Swapping side chains on a minibinder for a PRISE-like Rossmann-fold protein

A phenylalanine on one of the target's helices offers its ring to the binder, between a hydrophobic patch and a more polar loop. The target is a PRISE-like Rossmann-fold domain-containing protein from Bdelloidea, possibly just one domain of it, and the binder is a 64-residue minibinder. Every structure and outcome here comes from a model's prediction, and none from an experiment.

Target sequence: MSVSASSTTNVACVWGANGISGIGMIDTLIEQSYSEFSKIICISRRPMQINLTDDRIHFISIDVMEASVDDIVDELIKADGRTITHMFHYAYISKMDETEQDRVNKALLQKALDATAKIAGENVKCVSLQTGYKYYGVHKGPQHMAAQPFVEDAPRHEGVNFYYTQEDLIKEYAQKNKWNYTITRPNLIIGVSKGNFMNFAVSLAIYASVQKEKGEPLIFPGHELAWNIVLDHSSSLNNARFQLWAATNDHTANEIFNIHDGDKVQFRILWPKFEKYFGFAHHEQKFSENKMAPQLVLFEYMKQNRAIWDGVVQRHNLDQGSFDYATWMFSNFLLNVPYNTEGDLSKARKYGWTTTVDTADAYIQCFDRLKQMKVIP

Starting binder: RRFDFDDDDELELFLEFFFMFLSQFPDLLEHFDETGDPDEANNALKYFLEYLKKFLEYFKEEIE

Folding the sequences together gives this model.
């Protein structure tokens, strides 16, 4: 005799649990009372990478793409998966080719939805999908992206976009299975993880540590246009709190929301706060006359200075895998975006979400956690 | 060895951002041309070619 699907408590299932967003949701679920959420079922290809301590956590290591739906269901049964009430999907597979990216990420979501339907059926209250500003075509450049600020009902751009496929798929499954859905569209996500492919905060923290070791100023590792543009940030903890709120309220059911921290964020505003946090003297950036000429090219710079970082790791007894937690190519791309990316948050505000996060504080919180994890000194 | 990456997923991520960089560039040039700042378009082309060279050199070393 276990708590049935119709019990008064909820059970969360988090797909992509080792990533920045999955960890943010687990952190958020840990904050909930046991009477609100009694179980946190976590699914990732690799074992749990960050030691998250709570007796509600059931961690399943399975390669969803290699496993059959029945294999996935068998693993969920071991975690009492018939009780699942809420599904949160963050899992993602990077592909160079957009058509292949669409195919594999559709399959990934479809297997998760098929397994959820088979194991929990009508017990499921809500399926939650995180997509992102790629929906608005930010990857295509300013002539082909939606008009800013991005609004949720903006028309889709032409061509393949795996978020379009995912959003269509989750709506189809919700209708067929009589579930509620929610969809959230963040931009730059910051948080901590060891297994995320898009890990900007750790990249900055390691870069700052190298500059400190070399006795160099904290030079902005991008160009002047990127220094000055507005770049929406969507901190992983704020995203998760929003997504839990959206997934557990009747009035937010079957809605699509932009989500970001709510402040106006530019690297020129953030950078003095990073200087202060890491103990640098203020440095006036000396951009070239070409506003798209970066002051340094981060992925190249960090490769060239790898030995300096290895020395920092040894002297401070840091995690020897720390350099590989950074995503240097992704981070270099972000430091050289020459156009604004701003979403309209008015819908979320209209529906009652009033939170605004100070993005600088969110970065600092990430840096503090990275210190605690021995990723940086 | 051939790669410093742990598996094929890391190589795919590396290449995803390389091709994203390539795909945005013509659009960015058109954007600056339409805003009437030809110096920015010229500068963008110049540094696109420098970035491309550095990116290809980095990629070559990662696969060796």
């Amino acid at each position: 005799m276990s708590v049935s699907a119709s019990s008064t408590t909820n059970v969360a299932c988090v797909w992509g649990a080792n990533g920045i967003s999955g960890i943010g949701m687990i952190d958020t679920l840990i904050e909930q009372s046991y009477s609100e959420f009694s179980k946190i079922i976590c699914i990732s290809r690799r074992p749990m990478q960050i030691n998250l301590t709570d007796d509600r956590i059931h961690f399943i290591s399975i390669d969803v793409m290699e496993a059959s739906v029945d294999d996935i269901v068998d693993e969920l049964i071991k975690a009492d998966g018939r009780t699942i009430t809420h599904m949160f999907h963050y899992a993602y597979i990077s592909k160079m080719d957009e058509t292949e990216q669409d195919r594999v990420n559709k399959a990934l979501l479809q297997k998760a939805l098929d397994a959820t339907a088979k194991i929990a059926g009508e017990n499921v209250k809500c399926v939650s999908l995180q997509t992102g500003y790629k929906y608005y075509g930010v990857h295509k450049g300013p002539q082909h992206m939606a008009a800013q600020p991005f609004v949720e009902d903006a028309p889709r751009h032409e061509g393949v976009n795996f978020y379009y496929t995912q959003e269509d798929l989750i709506k189809e499954y919700a209708q067929k299975n009589k579930w509620n859905y929610t969809i959230t569209r963040p931009n730059l996500i910051i948080g901590v993880s060891k297994g995320n492919f898009m890990n900007f905060a750790v990249s900055l923290a390691i870069y700052a540590s190298v500059q400190k070791e070399k006795g160099e100023p904290l030079i902005f590792p991008g160009h002047e246009l990127a220094w000055n543009i507005v770049l929406d940030h969507s901190s992983s903890l704020n995203n998760a709190r929003f997504q839990l709120w959206a997934a557990t309220n009747d009035h937010t059911a079957n809605e699509i929301f932009n989500i970001h921290d709510g402040d106006k964020v530019q690297f020129r505003i953030l950078w003095p706060k990073f200087e202060k946090y890491f103990g640098f003297a203020h440095h006036e950036q000396k951009f070239s006359e070409n506003k798209m000429a970066p002051q340094l090219v981060l992925f190249e710079y960090m490769k060239q200075n790898r030995a300096i970082w290895d020395g920092v790791v040894q002297r401070h007894n840091l995690d020897q895998g720390s350099f590989d937690y950074a995503t240097w190519m992704f981070s270099n791309f972000l430091l050289n975006v020459p156009y604004n990316t701003e979403g309209d948050l008015s819908k979320a505000r209209k529906y009652g979400w009033t939170t605004t996060v100070d993005t600088a504080d969110a970065y600092i919180q990430c840096f503090d956690r990275l210190k605690q994890m021995k990723v940086i000194p | 060895r051939r790669f410093d990456f742990d598996d094929d997923d890391e190589l795919e991520l590396f290449l995803e951002f390389f091709f994203m960089f390539l795909s945005q560039f013509p659009d960015l040039l058109e954007h600056f041309d339409e805003t009437g700042d030809p110096d920015e378009a010229n500068n963008a082309l110049k540094y696109f070619l420098e970035y491309l060279k550095k990116f290809l050199e980095y990629f070559k070393e990662e696969i060796e």

That phenylalanine is target F333, and binder F17, M20 and Q24 gather around it. They belong to the binder's first helix, which runs from target R45 and M96 to the target loop at G141 to H144. The second helix lies along target N290 to K303. Each round applies its swaps to the running best, initially the starting binder.

Round 1 tries E10R+F14M+N43Q, and the predicted verdict is stabilizing for binding. On the first helix, E10 has no steady partner, whereas R10 reaches target D324 and hydrogen-bonds to its backbone. M14 rests against target M329 as F14 does. On the second helix, Q43 keeps the contacts with target N290 and adds a hydrogen bond to the backbone of target E289. Longer reach and a positive charge near an aspartate plausibly help, though no swap is isolated. All three carry forward.

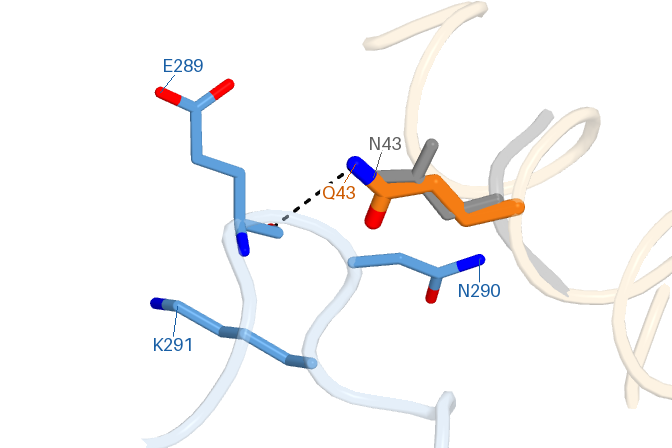
Binder N43Q beside target E289, N290 and K291, with the old side chain gray, the new one orange and target residues blue. In every panel, a dashed line is a polar contact in that particular model; a bond that most other predictions lack is treated as absent in the text.

In round 2, the interaction made by D6I+M20I gains predicted strength over the running best. Binder D6, in the opening loop, only grazes target R45 and R46, and I6 has no lasting contact. I20 meets the same target rings as M20, H139 and F333. A branched, less flexible side chain may suit that spot, but binder R10 also forms a salt bridge with target D324 and binder F32 reaches target P338, so the cause is uncertain. Both swaps stay.

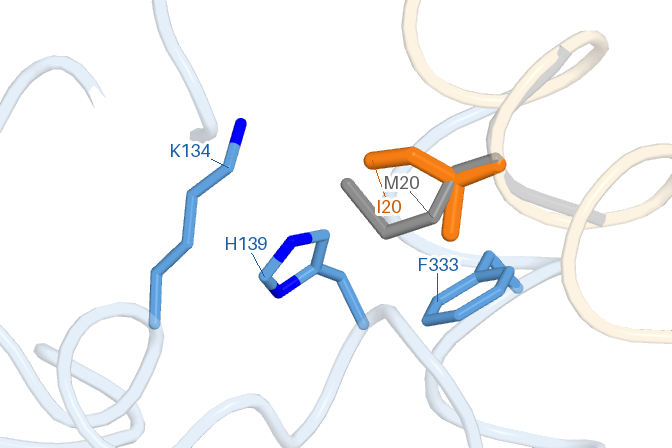
Binder M20I with target K134, H139 and F333.

Round 3 turns to D9W+E30F, and predicted binding suffers. Binder D9, at the start of the first helix, forms salt bridges with target R45 and R46. W9 gives these up to lie against target G195, N196, F197 and T327, and the salt bridge from binder R10 disappears too. At the helix's other end, F30 touches target Q143 just as E30 does. The new packing probably fails to repay the lost charge pairing. Neither swap is kept.

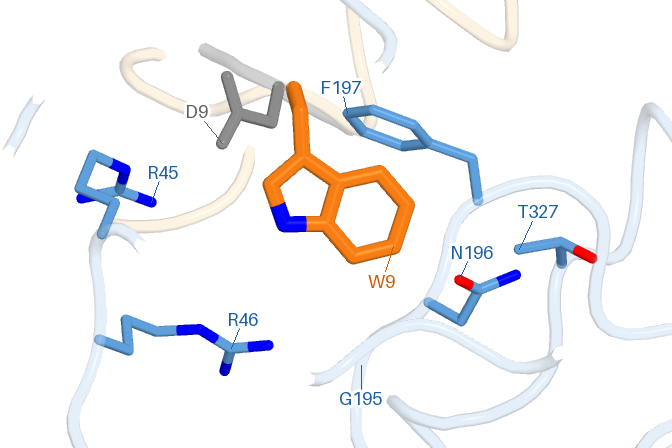
Binder D9W with target R45, R46, G195, N196, F197 and T327.

If F21S+S23N goes ahead in round 4, the running best is expected to be outperformed as a binder. Both positions are in the middle of the first helix. Position 21 only brushes target F333 with either side chain, and position 23 has no steady contact before or after. The one addition elsewhere puts binder E57 near the like charge of target E300, so the contacts do not explain the gain. The pair carries forward.

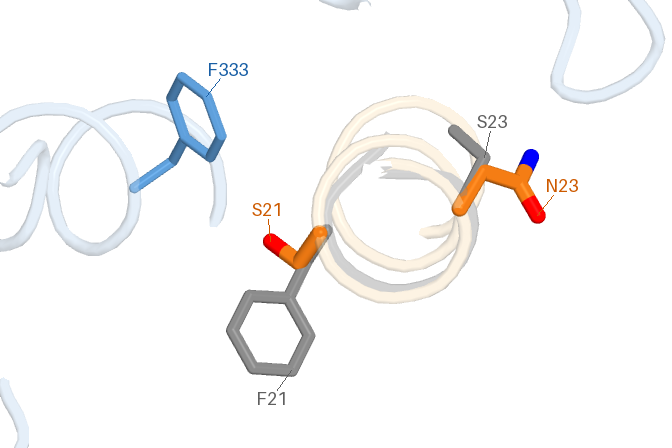
Binder F21S and S23N with target F333.

Round 5 brings H31T+F55T, and the computed verdict is destabilizing for binding. Binder H31, late in the first helix, lies against target P142 and Q143 and hydrogen-bonds to Q143. T31 keeps that bond and the proline contact but no longer nestles against Q143. On the second helix, F55 leans on target M329, which T55 hardly reaches. Threonine may be too small at either site, and it is also a modest helix former. The running best stands.

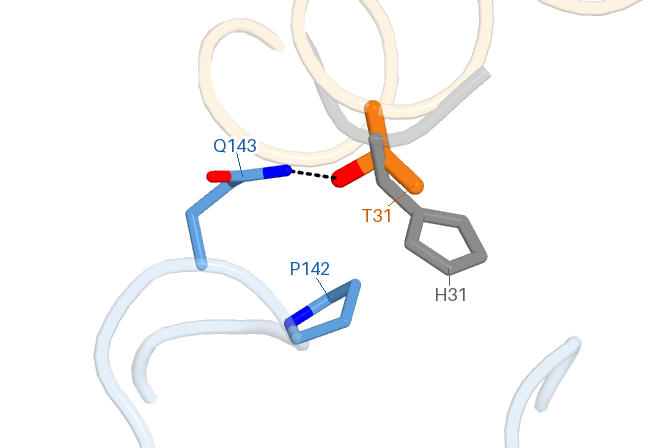
Binder H31T with target P142 and Q143.

In round 6, the Y47W+E61Q variant's modelled interaction gains strength over the running best. Binder Y47, on the second helix, covers target M292 and P294. W47 retains both and extends to target A293 and V297. Further along, binder position 61 sits against target K303 as either glutamate or glutamine. Spreading a larger ring over this nonpolar patch is the likelier explanation, although the swaps are not tested apart. Both are adopted.

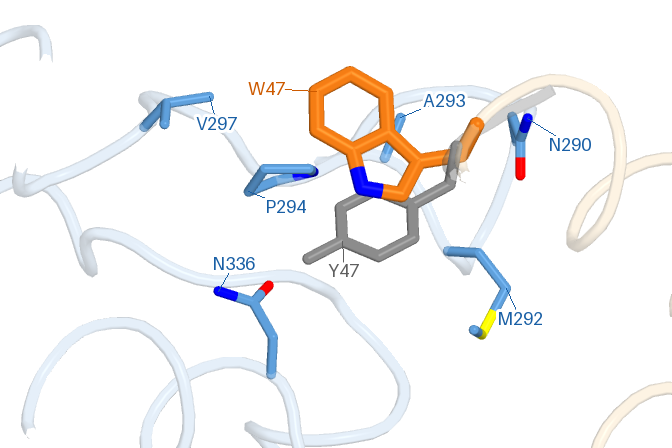
Binder Y47W with target N290, M292, A293, P294, V297 and N336.

As for E30K+E40L in round 7, predicted binding improves. Binder K30 preserves the contact with target Q143 despite the reversed charge. Early in the second helix, E40 merely skims target K291, while L40 settles against target L225, which binder F32 already touches. Leucine against leucine could enlarge this hydrophobic cluster, though a contribution from K30 cannot be excluded. Both join the running best.

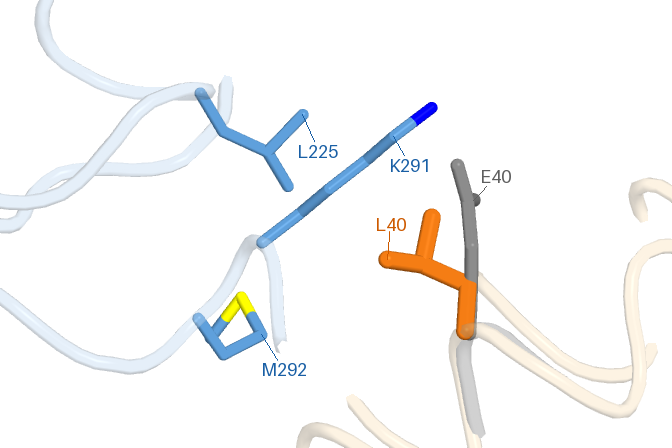
Binder E40L with target L225, K291 and M292.

If round 8's F18W+Q24F goes ahead, the running best is predicted to remain the better binder by far. On the first helix, position 18 stays at the fringe of target M329 with either ring. Binder Q24 hydrogen-bonds to target Y339 and the backbone of target H139, and lies along target K140. F24 touches target G141 and F333 instead, and its ring cannot make those bonds. Leaving the polar groups without their partner is a likely cost, with the bulk of W18 another possibility. Both swaps are dropped.

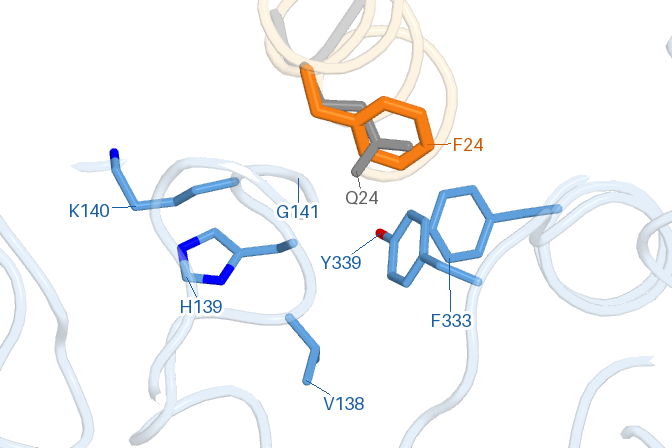
Binder Q24F with target V138, H139, K140, G141, F333 and Y339.

Round 9 tests E12D+L13V, and the predicted verdict is roughly neutral for binding. Both swaps shorten side chains early in the first helix. D12 still touches target S94 but loses the salt bridge to target K95 and the hydrogen bond to the backbone of target M96. L13 fits against target S94, M198 and T327, whereas V13 makes only glancing contacts. New contacts from binder R10 to target D324 and binder E16 to target S94 may compensate, but do not clearly explain the tolerance. The running best is unchanged.

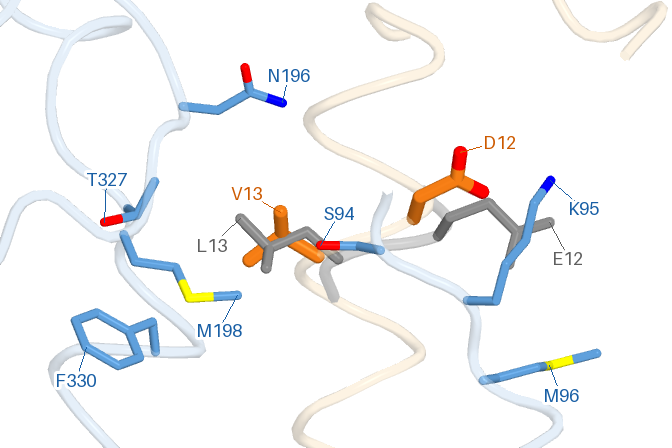
Binder E12D and L13V with target S94, K95, M96, N196, M198, T327 and F330.

In round 10, the interaction made by D27K+F55L loses a great deal of predicted strength against the running best. Binder D27, on the first helix, tucks against the target loop, hydrogen-bonding to the backbone of Q143 and H144 and to the H144 side chain. K27 makes none of these bonds and brings its positive charge close to target K140. Binder L55 keeps the contact with target M329 and adds target F299. Suspicion therefore falls mainly on a long, positive side chain beside a target lysine, although L55 is not cleared. Neither swap stays.

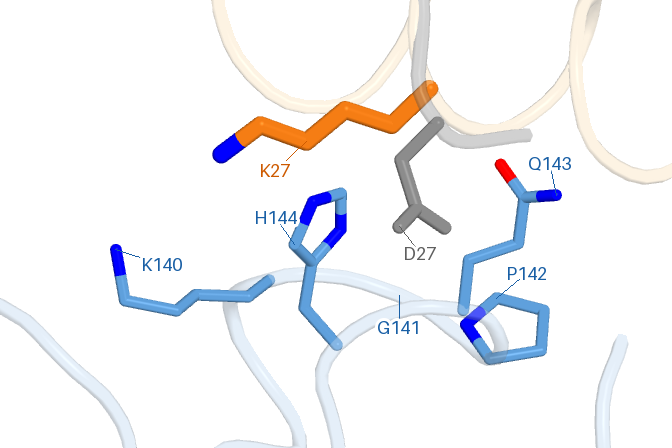
Binder D27K with target K140, G141, P142, Q143 and H144.

With F18A+Q43E in round 11, computed binding suffers. Binder E43 holds on to target N290 but loses the hydrogen bonds that Q43 makes to the backbone of target E289 and K291. Glutamine's amide can donate to backbone carbonyls, whereas a carboxylate cannot and may also be repelled by target E289. Binder A18 does contact target M329, yet removing the ring could carry its own cost. The pair is set aside.

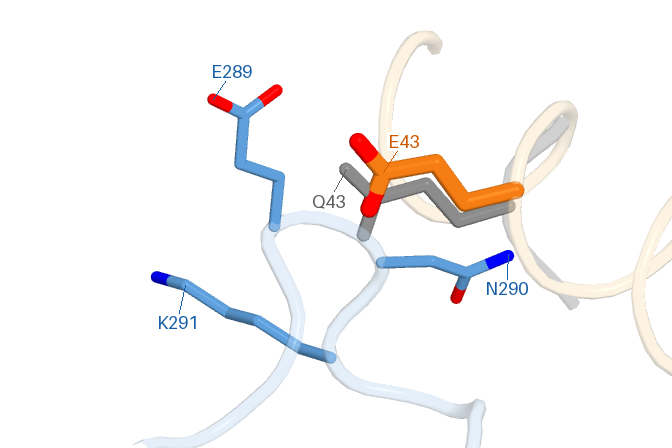
Binder Q43E with target E289, N290 and K291.

If F18Y+D27G goes ahead in round 12, the running best is expected to be about matched. Binder Y18, like F18, scarcely meets target M329. G27 surrenders the aspartate's hydrogen bonds to the target loop, and binder E34 replaces binder H31 as a hydrogen-bond partner of target Q143. Unless Y18 hides a loss, the aspartate's bonds look dispensable, which suggests that their removal alone does not account for round 10. The swaps are not carried forward.

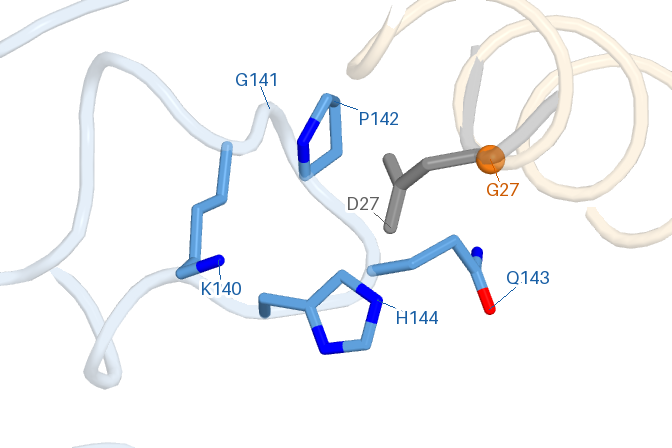
Binder D27G with target K140, G141, P142, Q143 and H144.

Round 13 applies F18Y+D27G+L28M, and the predicted verdict against the running best is destabilizing for binding. Y18 and G27 behave as in round 12, so the comparison points to L28M, at least in this background. Binder L28 sits among target P142, P338 and Y339, while M28 loses the contact with P142. Branched leucine seems to bridge these target loops better than flexible methionine does. The swaps are discarded.

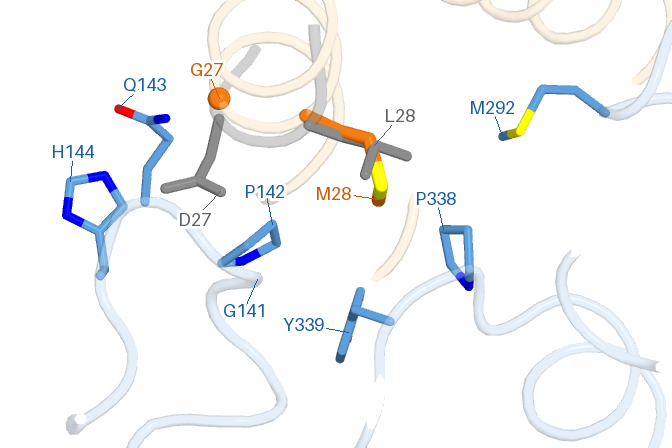
Binder D27G and L28M with target G141, P142, Q143, H144, M292, P338 and Y339.

The overall best is the design from round 7, carrying D6I+E10R+F14M+M20I+F21S+S23N+E30K+E40L+N43Q+Y47W+E61Q. It is predicted to bind far better than the start, and its interface is modelled with confidence.

Final binder: RRFDFIDDDRLELMLEFFFISLNQFPDLLKHFDETGDPDLANQALKWFLEYLKKFLEYFKQEIE

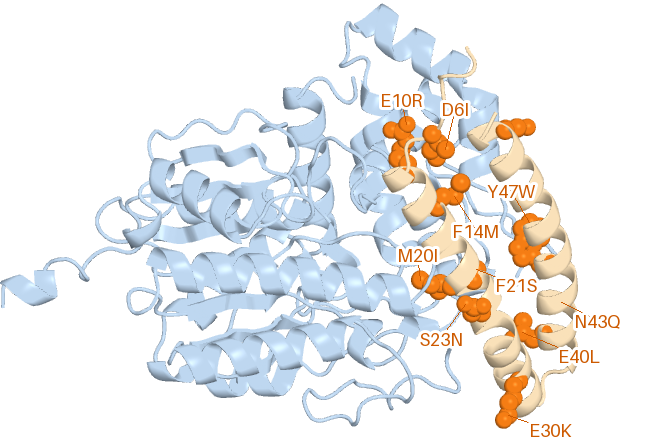
The whole final complex, with the target pale blue, the binder pale orange and side chains that differ from the start as orange spheres.

For this target, the predictions favor hydrophobic patches joined by well-placed polar groups. On the binder, that means F17 and I20 against target F333, leucine at 28 between target P142 and P338, F32 and L40 against target L225, a broad ring at 47 over target M292 to V297, and probably a large nonpolar residue at 55. Glutamine suits binder positions 24 and 43, where it bonds to the target backbone. Acidic binder residues face the target's positive charges: D9 at R45, E16 at K134 and E62 at K303. Most of these preferences are inferred from grouped swaps, and those at 16, 17, 32 and 62 from contacts alone.

The predictions tolerate shorter side chains at binder positions 12 and 13, and glycine at 27 alongside tyrosine at 18. They disfavor designs with an aromatic ring at 9 or 24, lysine at 27, methionine at 28, glutamate at 43, or threonines at 31 and 55.